Scientist: The target is a winged helix-turn-helix transcriptional regulator from a Euryarchaeota archaeon.

Target sequence: MPEGLELESRRRIYDFLTANPGVHLRKIGQVLGMSTGMLSYHLGYLERNGVLKSEEDGHRKRYFIARAFVEAQRRILAVLRQDVPRKIVLELLFFGERTFGELQTSVGVSKSTLSYHLQKLMHREVLLRGRRERESVFSIKDLEEVRKLLLANRSSFQDDAVDRFADLWTKIRT

Starting minibinder: MTTEELFKQINEDDEEHNAQLQAKIFKKMVKEGAITDDEIKEYFDKNPGAGSLEMLKYLEKQYKKWLKREGKQ

Modelled complex:
Amino acid sequence: MPEGLELESRRRIYDFLTANPGVHLRKIGQVLGMSTGMLSYHLGYLERNGVLKSEEDGHRKRYFIARAFVEAQRRILAVLRQDVPRKIVLELLFFGERTFGELQTSVGVSKSTLSYHLQKLMHREVLLRGRRERESVFSIKDLEEVRKLLLANRSSFQDDAVDRFADLWTKIRT
Amino acid sequence: MTTEELFKQINEDDEEHNAQLQAKIFKKMVKEGAITDDEIKEYFDKNPGAGSLEMLKYLEKQYKKWLKREGKQ
């Protein structure tokens, strides 16, 4: 591979991840039209040289510009990339705190699916569990930080609900 | 886990798994001195569209060559 093409591939990856922090290799390859072998090589090179960091998300990695985010921010961005976790977070950004039943109604998933995601979100220190009388309630641990990260990266989620929240928030502040 | 054990994890039906496996193996091979970035550049010059499965097969071939050199020292 000529040196210029090698540099161009790494620059395209860097620019993409600047605008789209916390995406999987498959998404990067789909957008950039890069083969999985070449992409894996360049991501590995960039990570080995401290340009990128990755976070484990089950059996896959999500990639970030190394100096752009601290670990807590990377966890939040990774969560926001997932459909059900993002819906939970948006509900809590909008209402502050919610019971299990309220979240189940708004998110529209099974009890077992919701319970799984809530436990995972609490383990990752994105949500807190509290009590309201006899019911568990859930809230965002660092509300302001989650809001800032969501708004700064709103277009990268390609989600009408994120855009609606961002538009509403902008109107309240203006 | 050893480099040899990682090669056993190749999944011909899951290219994203193979891409992550490729990254793990390449990192170990670079640390061991079994592969260089120049060798990767040469491979992609001849195989510009190579997926992770093809790359893993190439890495395994290079690893076996490296083991022979080390075993004869």

All structures and mutation effects here are computed predictions rather than measurements.

What does E15D do in the binder's helix 2?

Colleague: It is predicted to leave binding about the same. The shorter acid keeps the hydrogen bond to target T36 and also rests against it, while binder S52 loses its bond to the T36 backbone. The starting sequence remains our template.

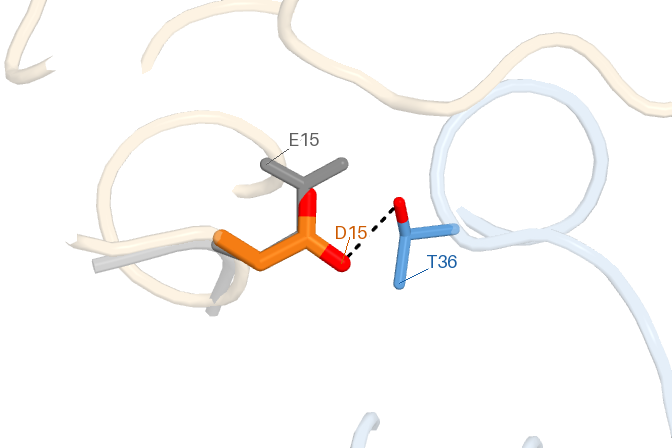
E15D beside target T36, with the old side chain gray, the new one orange and the target blue. Dashes in these pictures mark polar contacts in a single prediction; the description keeps to bonds found in a majority of the models.

Scientist: And reversing the charge with E15K?

Colleague: That is predicted to weaken binding, so it is dropped. Glutamate hydrogen-bonds to target T36, but the lysine design cannot be placed reliably, leaving the cause uncertain.

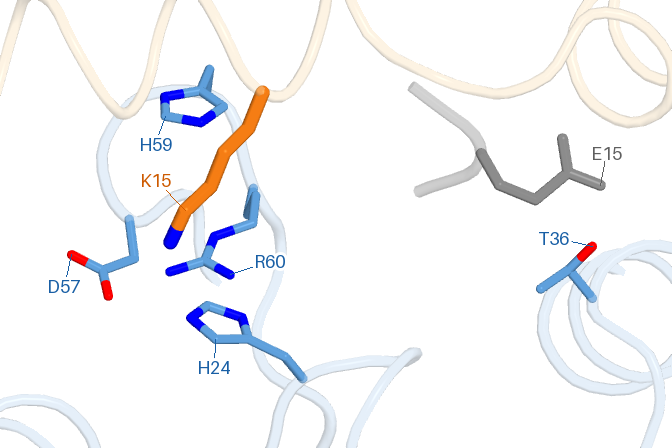
E15K overlaid on the template's pose, near target H24, T36, D57, H59 and R60.

Scientist: What about E16M/A19L/A50M, in helix 2 and the loop before helix 4?

Colleague: Together they are predicted to destabilize the complex severely. In the template, E16 forms salt bridges with target R26 and R60, A19 sits against target L25, and the A50 backbone bonds to target S35 and G37. Larger residues may crowd the alanine sites, but the new binding mode is uncertain and no single mutation can be blamed.

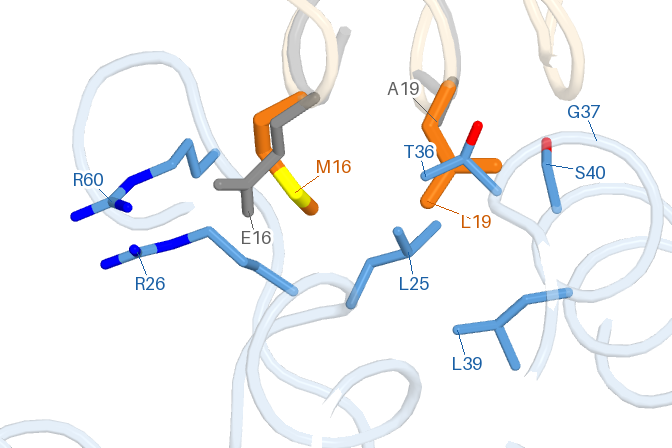
E16M and A19L overlaid on the template's pose, near target L25, R26, S40 and R60.

Scientist: How does A23Q fare in helix 2?

Colleague: It is predicted to strengthen binding and becomes the template. Alanine only grazes target S40. Glutamine hydrogen-bonds to that residue's backbone and to target K61 and Y63, and lies against target G44. Its length probably brings the amide to polar partners that alanine cannot use.

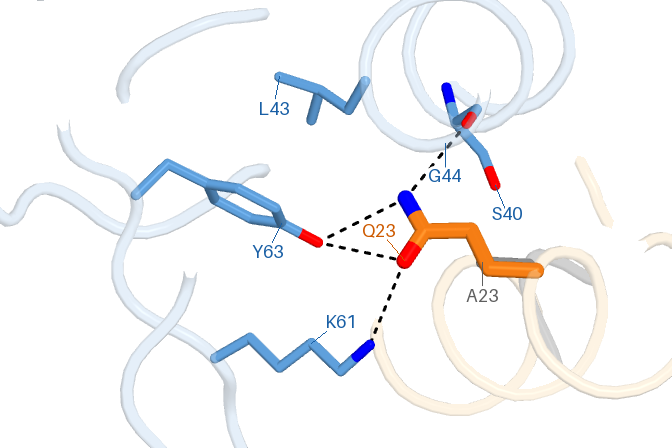
A23Q among target S40, L43, G44, K61 and Y63.

Scientist: What happens with Q22N/K41E/D45E, across helices 2 and 3?

Colleague: Predicted binding hardly changes, so the template stays. Binder positions 22 and 45 lose hydrogen bonds to the backbones of target G37 and M1, respectively. E41 trades a salt bridge with target E6 for one with R10 and bonds to target Y41, but sits near E6's like charge. Gains and losses may cancel.

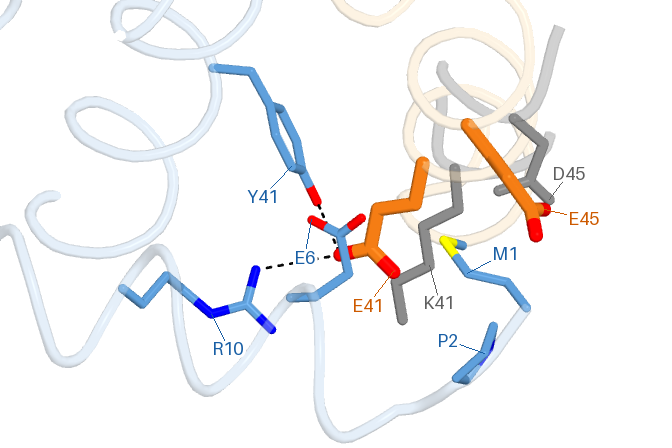
K41E and D45E with target M1, P2, E6, R10 and Y41.

Scientist: And Q23H, in helix 2?

Colleague: Histidine is predicted to weaken binding greatly, so glutamine stays. No dependable pose emerges. The rigid ring may be unable to reproduce glutamine's hydrogen bonds to target S40, K61 and Y63.

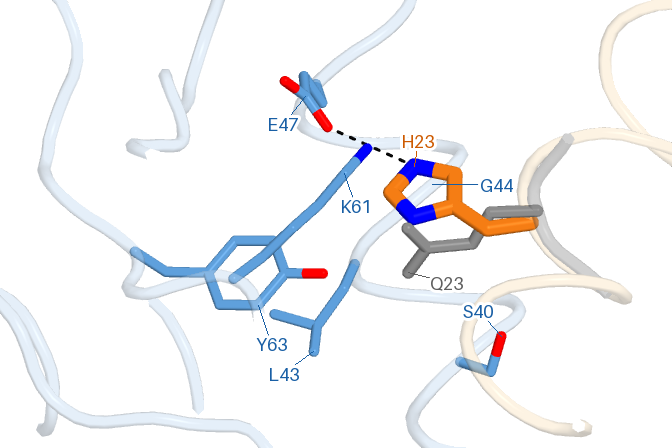
Q23H near target S40, G44, K61 and Y63.

Scientist: What does F26V do, further along that helix?

Colleague: It is predicted to stabilize the complex and is carried forward. Phenylalanine lies against target Y41 and R48. Valine keeps the Y41 contact, while binder K27 now meets R48 and the backbone of binder P48 bonds to target S35. Binder K41 loses its backbone bond to target M1. The smaller hydrophobic residue perhaps lets its neighbors settle more favorably.

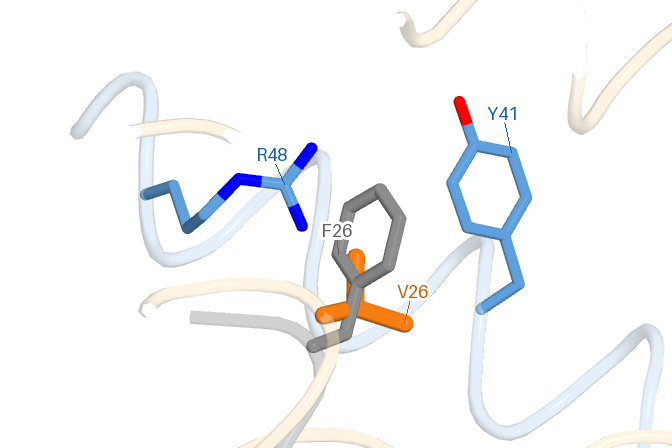
F26V beside target Y41 and R48.

Scientist: How about Q23S?

Colleague: Serine is predicted to weaken binding and is not kept. It merely brushes target S40, losing glutamine's hydrogen bonds and the contact with target G44. Taken with alanine and histidine, this suggests the site needs both reach and suitable hydrogen-bonding geometry.

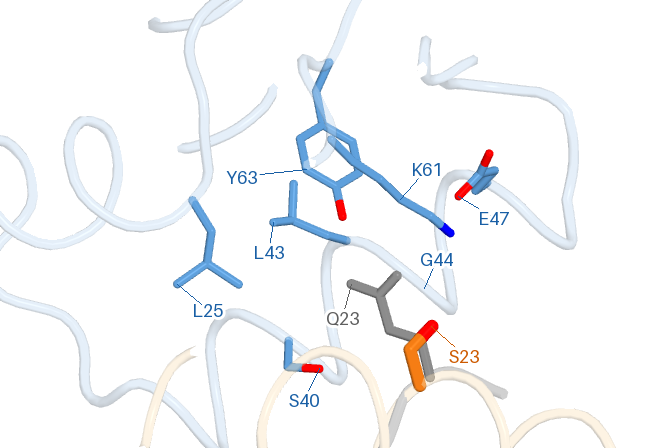
Q23S with target S40, G44, K61 and Y63.

Scientist: And D38E, in helix 3?

Colleague: The complex is predicted to be about as stable as before. Neither acid makes lasting contact with the target, and the template keeps D38.

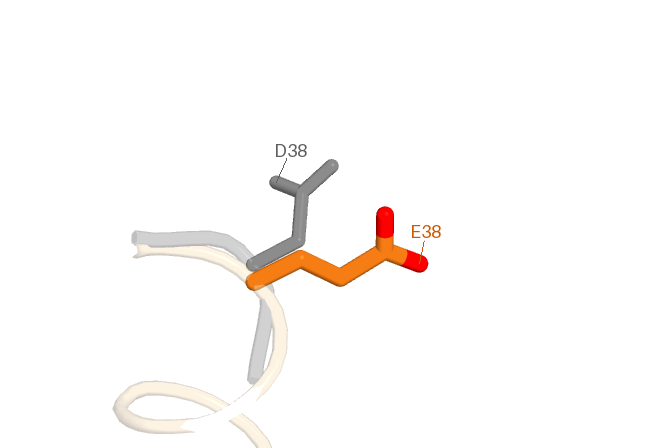
D38E, with no target residue close enough to be drawn.

Scientist: What about D37Y, next door?

Colleague: It is predicted to destabilize the complex sharply. Aspartate hydrogen-bonds to target Y41 and forms a salt bridge with target R48. Tyrosine lies against target Y41 and Y45 but makes neither polar interaction, and binder V26 and K27 lose their contacts with Y41 and R48. A compact acid seems to suit this spot much better, so D37 stays.

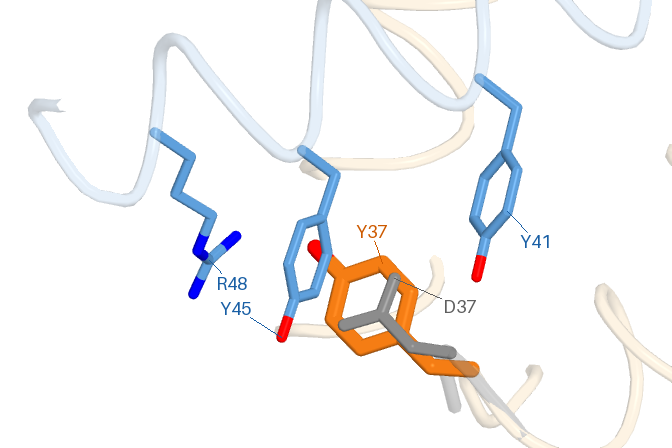
D37Y among target Y41, Y45 and R48.

Scientist: How does Q20H/Q22N/I40H fare, in helices 2 and 3?

Colleague: This design is predicted to weaken binding greatly. In the template, Q20 bonds to the target backbone at H59 and K61, Q22 does so at G37, and I40 rests on target Y41. The variant has no trustworthy pose. Q22N appears in an earlier neutral combination, which casts suspicion on the histidines, but neither is tested alone.

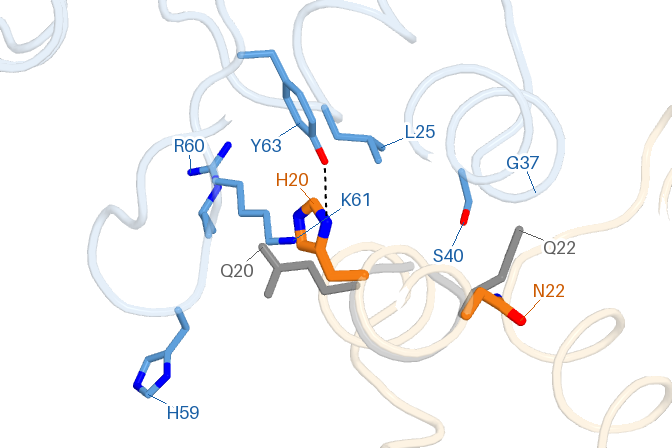
Q20H and Q22N near target G37, S40, H59, R60 and K61.

Scientist: And E16D, in helix 2?

Colleague: No real change in binding is predicted, and E16 stays. Aspartate retains the salt bridge with target R26 but loses contact with target R60, suggesting that contact is dispensable.

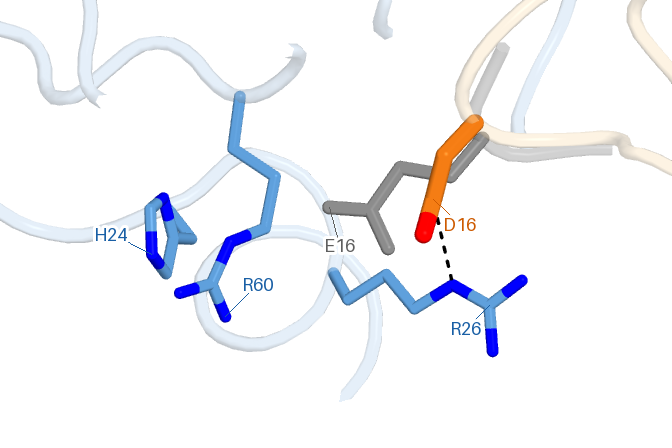
E16D beside target H24, R26 and R60.

Scientist: What comes of T2S/H17Y/K41E?

Colleague: Predicted stability is essentially unchanged, and so is the template. Binder position 2, in the opening loop, and position 17, in helix 2, have no persistent target contact before or after. In helix 3, K41 only skims target L7, whereas glutamate pairs with target R10 and bonds to Y41. Repulsion from target E6 may offset those gains.

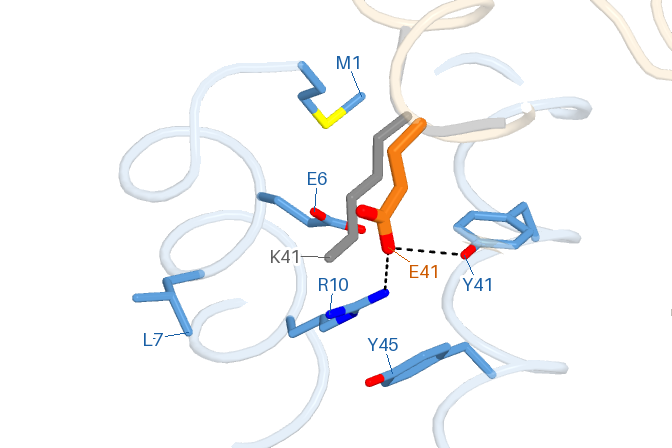
K41E with target E6, L7, R10 and Y41.

Scientist: What about H17Y/K27D/F44L, in helices 2 and 3?

Colleague: This design is also predicted to bind much like the template, and is not adopted. Y17 stays clear of the target, and D27 adds a salt bridge to target R48. L44 keeps phenylalanine's packing against target M38 and Y41 but loses G37. An aromatic ring appears optional there, at least in this combination.

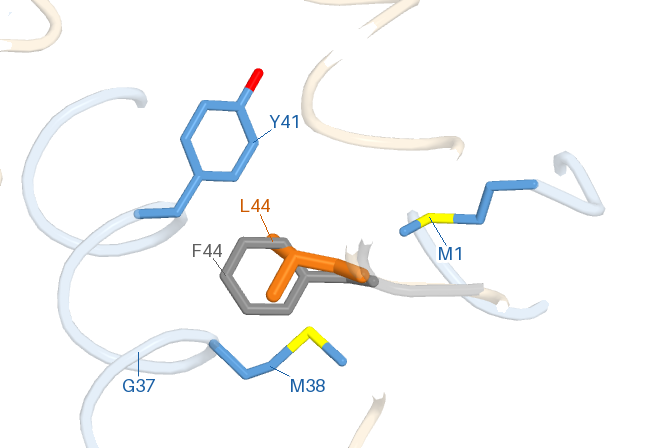
F44L near target M1, G37, M38 and Y41, with the old binder overlaid on the new pose.

Scientist: And G49D, in the loop after helix 3?

Colleague: It is predicted to be neutral for binding, so glycine stays. Either residue makes only glancing contact with target S35.

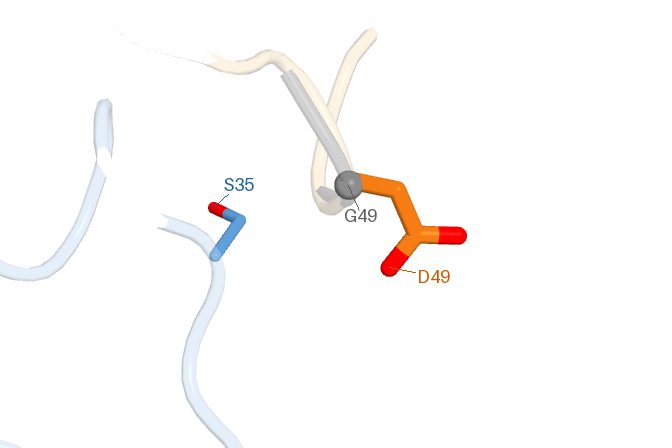
G49D beside target S35.

Scientist: How does E15K/K41L/P48D fare, spanning helix 2, helix 3 and that loop?

Colleague: It is predicted to strengthen binding and becomes the template. L41 rests against target E6, where lysine only grazes L7, and D48 keeps proline's backbone bond to target S35. K15 gives up contact with target T36. Elsewhere, binder Q20 gains packing against target K61, while Q23 loses its bond to K61 and binder E16 loses its salt bridges.

Leucine may offer packing without glutamate's repulsion, but the contacts do not clearly explain the gain, and no mutation can be credited alone. E15K by itself is predicted to weaken the starting design's binding, so its cost may be outweighed here or depend on context.

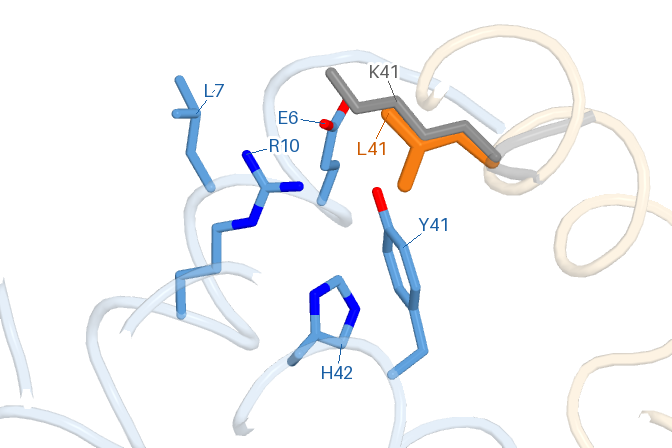
K41L among target E6, L7, R10, Y41 and H42.

Scientist: Which design is best overall?

Colleague: That one, carrying E15K/A23Q/F26V/K41L/P48D. It is predicted to bind far more strongly than the start, with a confidently modelled interface.

Final sequence: MTTEELFKQINEDDKEHNAQLQQKIVKKMVKEGAITDDEILEYFDKNDGAGSLEMLKYLEKQYKKWLKREGKQ

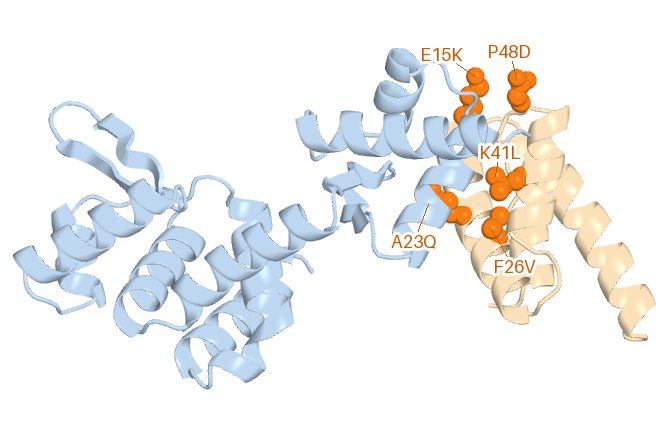
The final complex, with the target pale blue, the binder pale orange and side chains that differ from the start as orange spheres.

Scientist: So what does this target want from a binder?

Colleague: The predictions favor covering the target helix around G37, S40 and Y41 with both polar and hydrophobic groups. Binder position 23 does best with glutamine, reaching the target's S40 backbone and Y63, while binder Q20 and Q22 bond to the target backbone nearby. Position 37 favors a compact acid linking target Y41 and R48. Hydrophobic residues at binder positions 26, 40 and 44 surround target Y41, with valine preferred to phenylalanine at 26. The binder backbone at 48, 50 and 52 holds target S35 through G37.

The predictions argue against a short residue or histidine at 23 and tyrosine at 37. They also disfavor E16M/A19L/A50M and Q20H/Q22N/I40H as combinations. Swapping one acid for the other at 15, 16 or 38 matters little, and an added salt bridge is no guarantee of stronger predicted binding.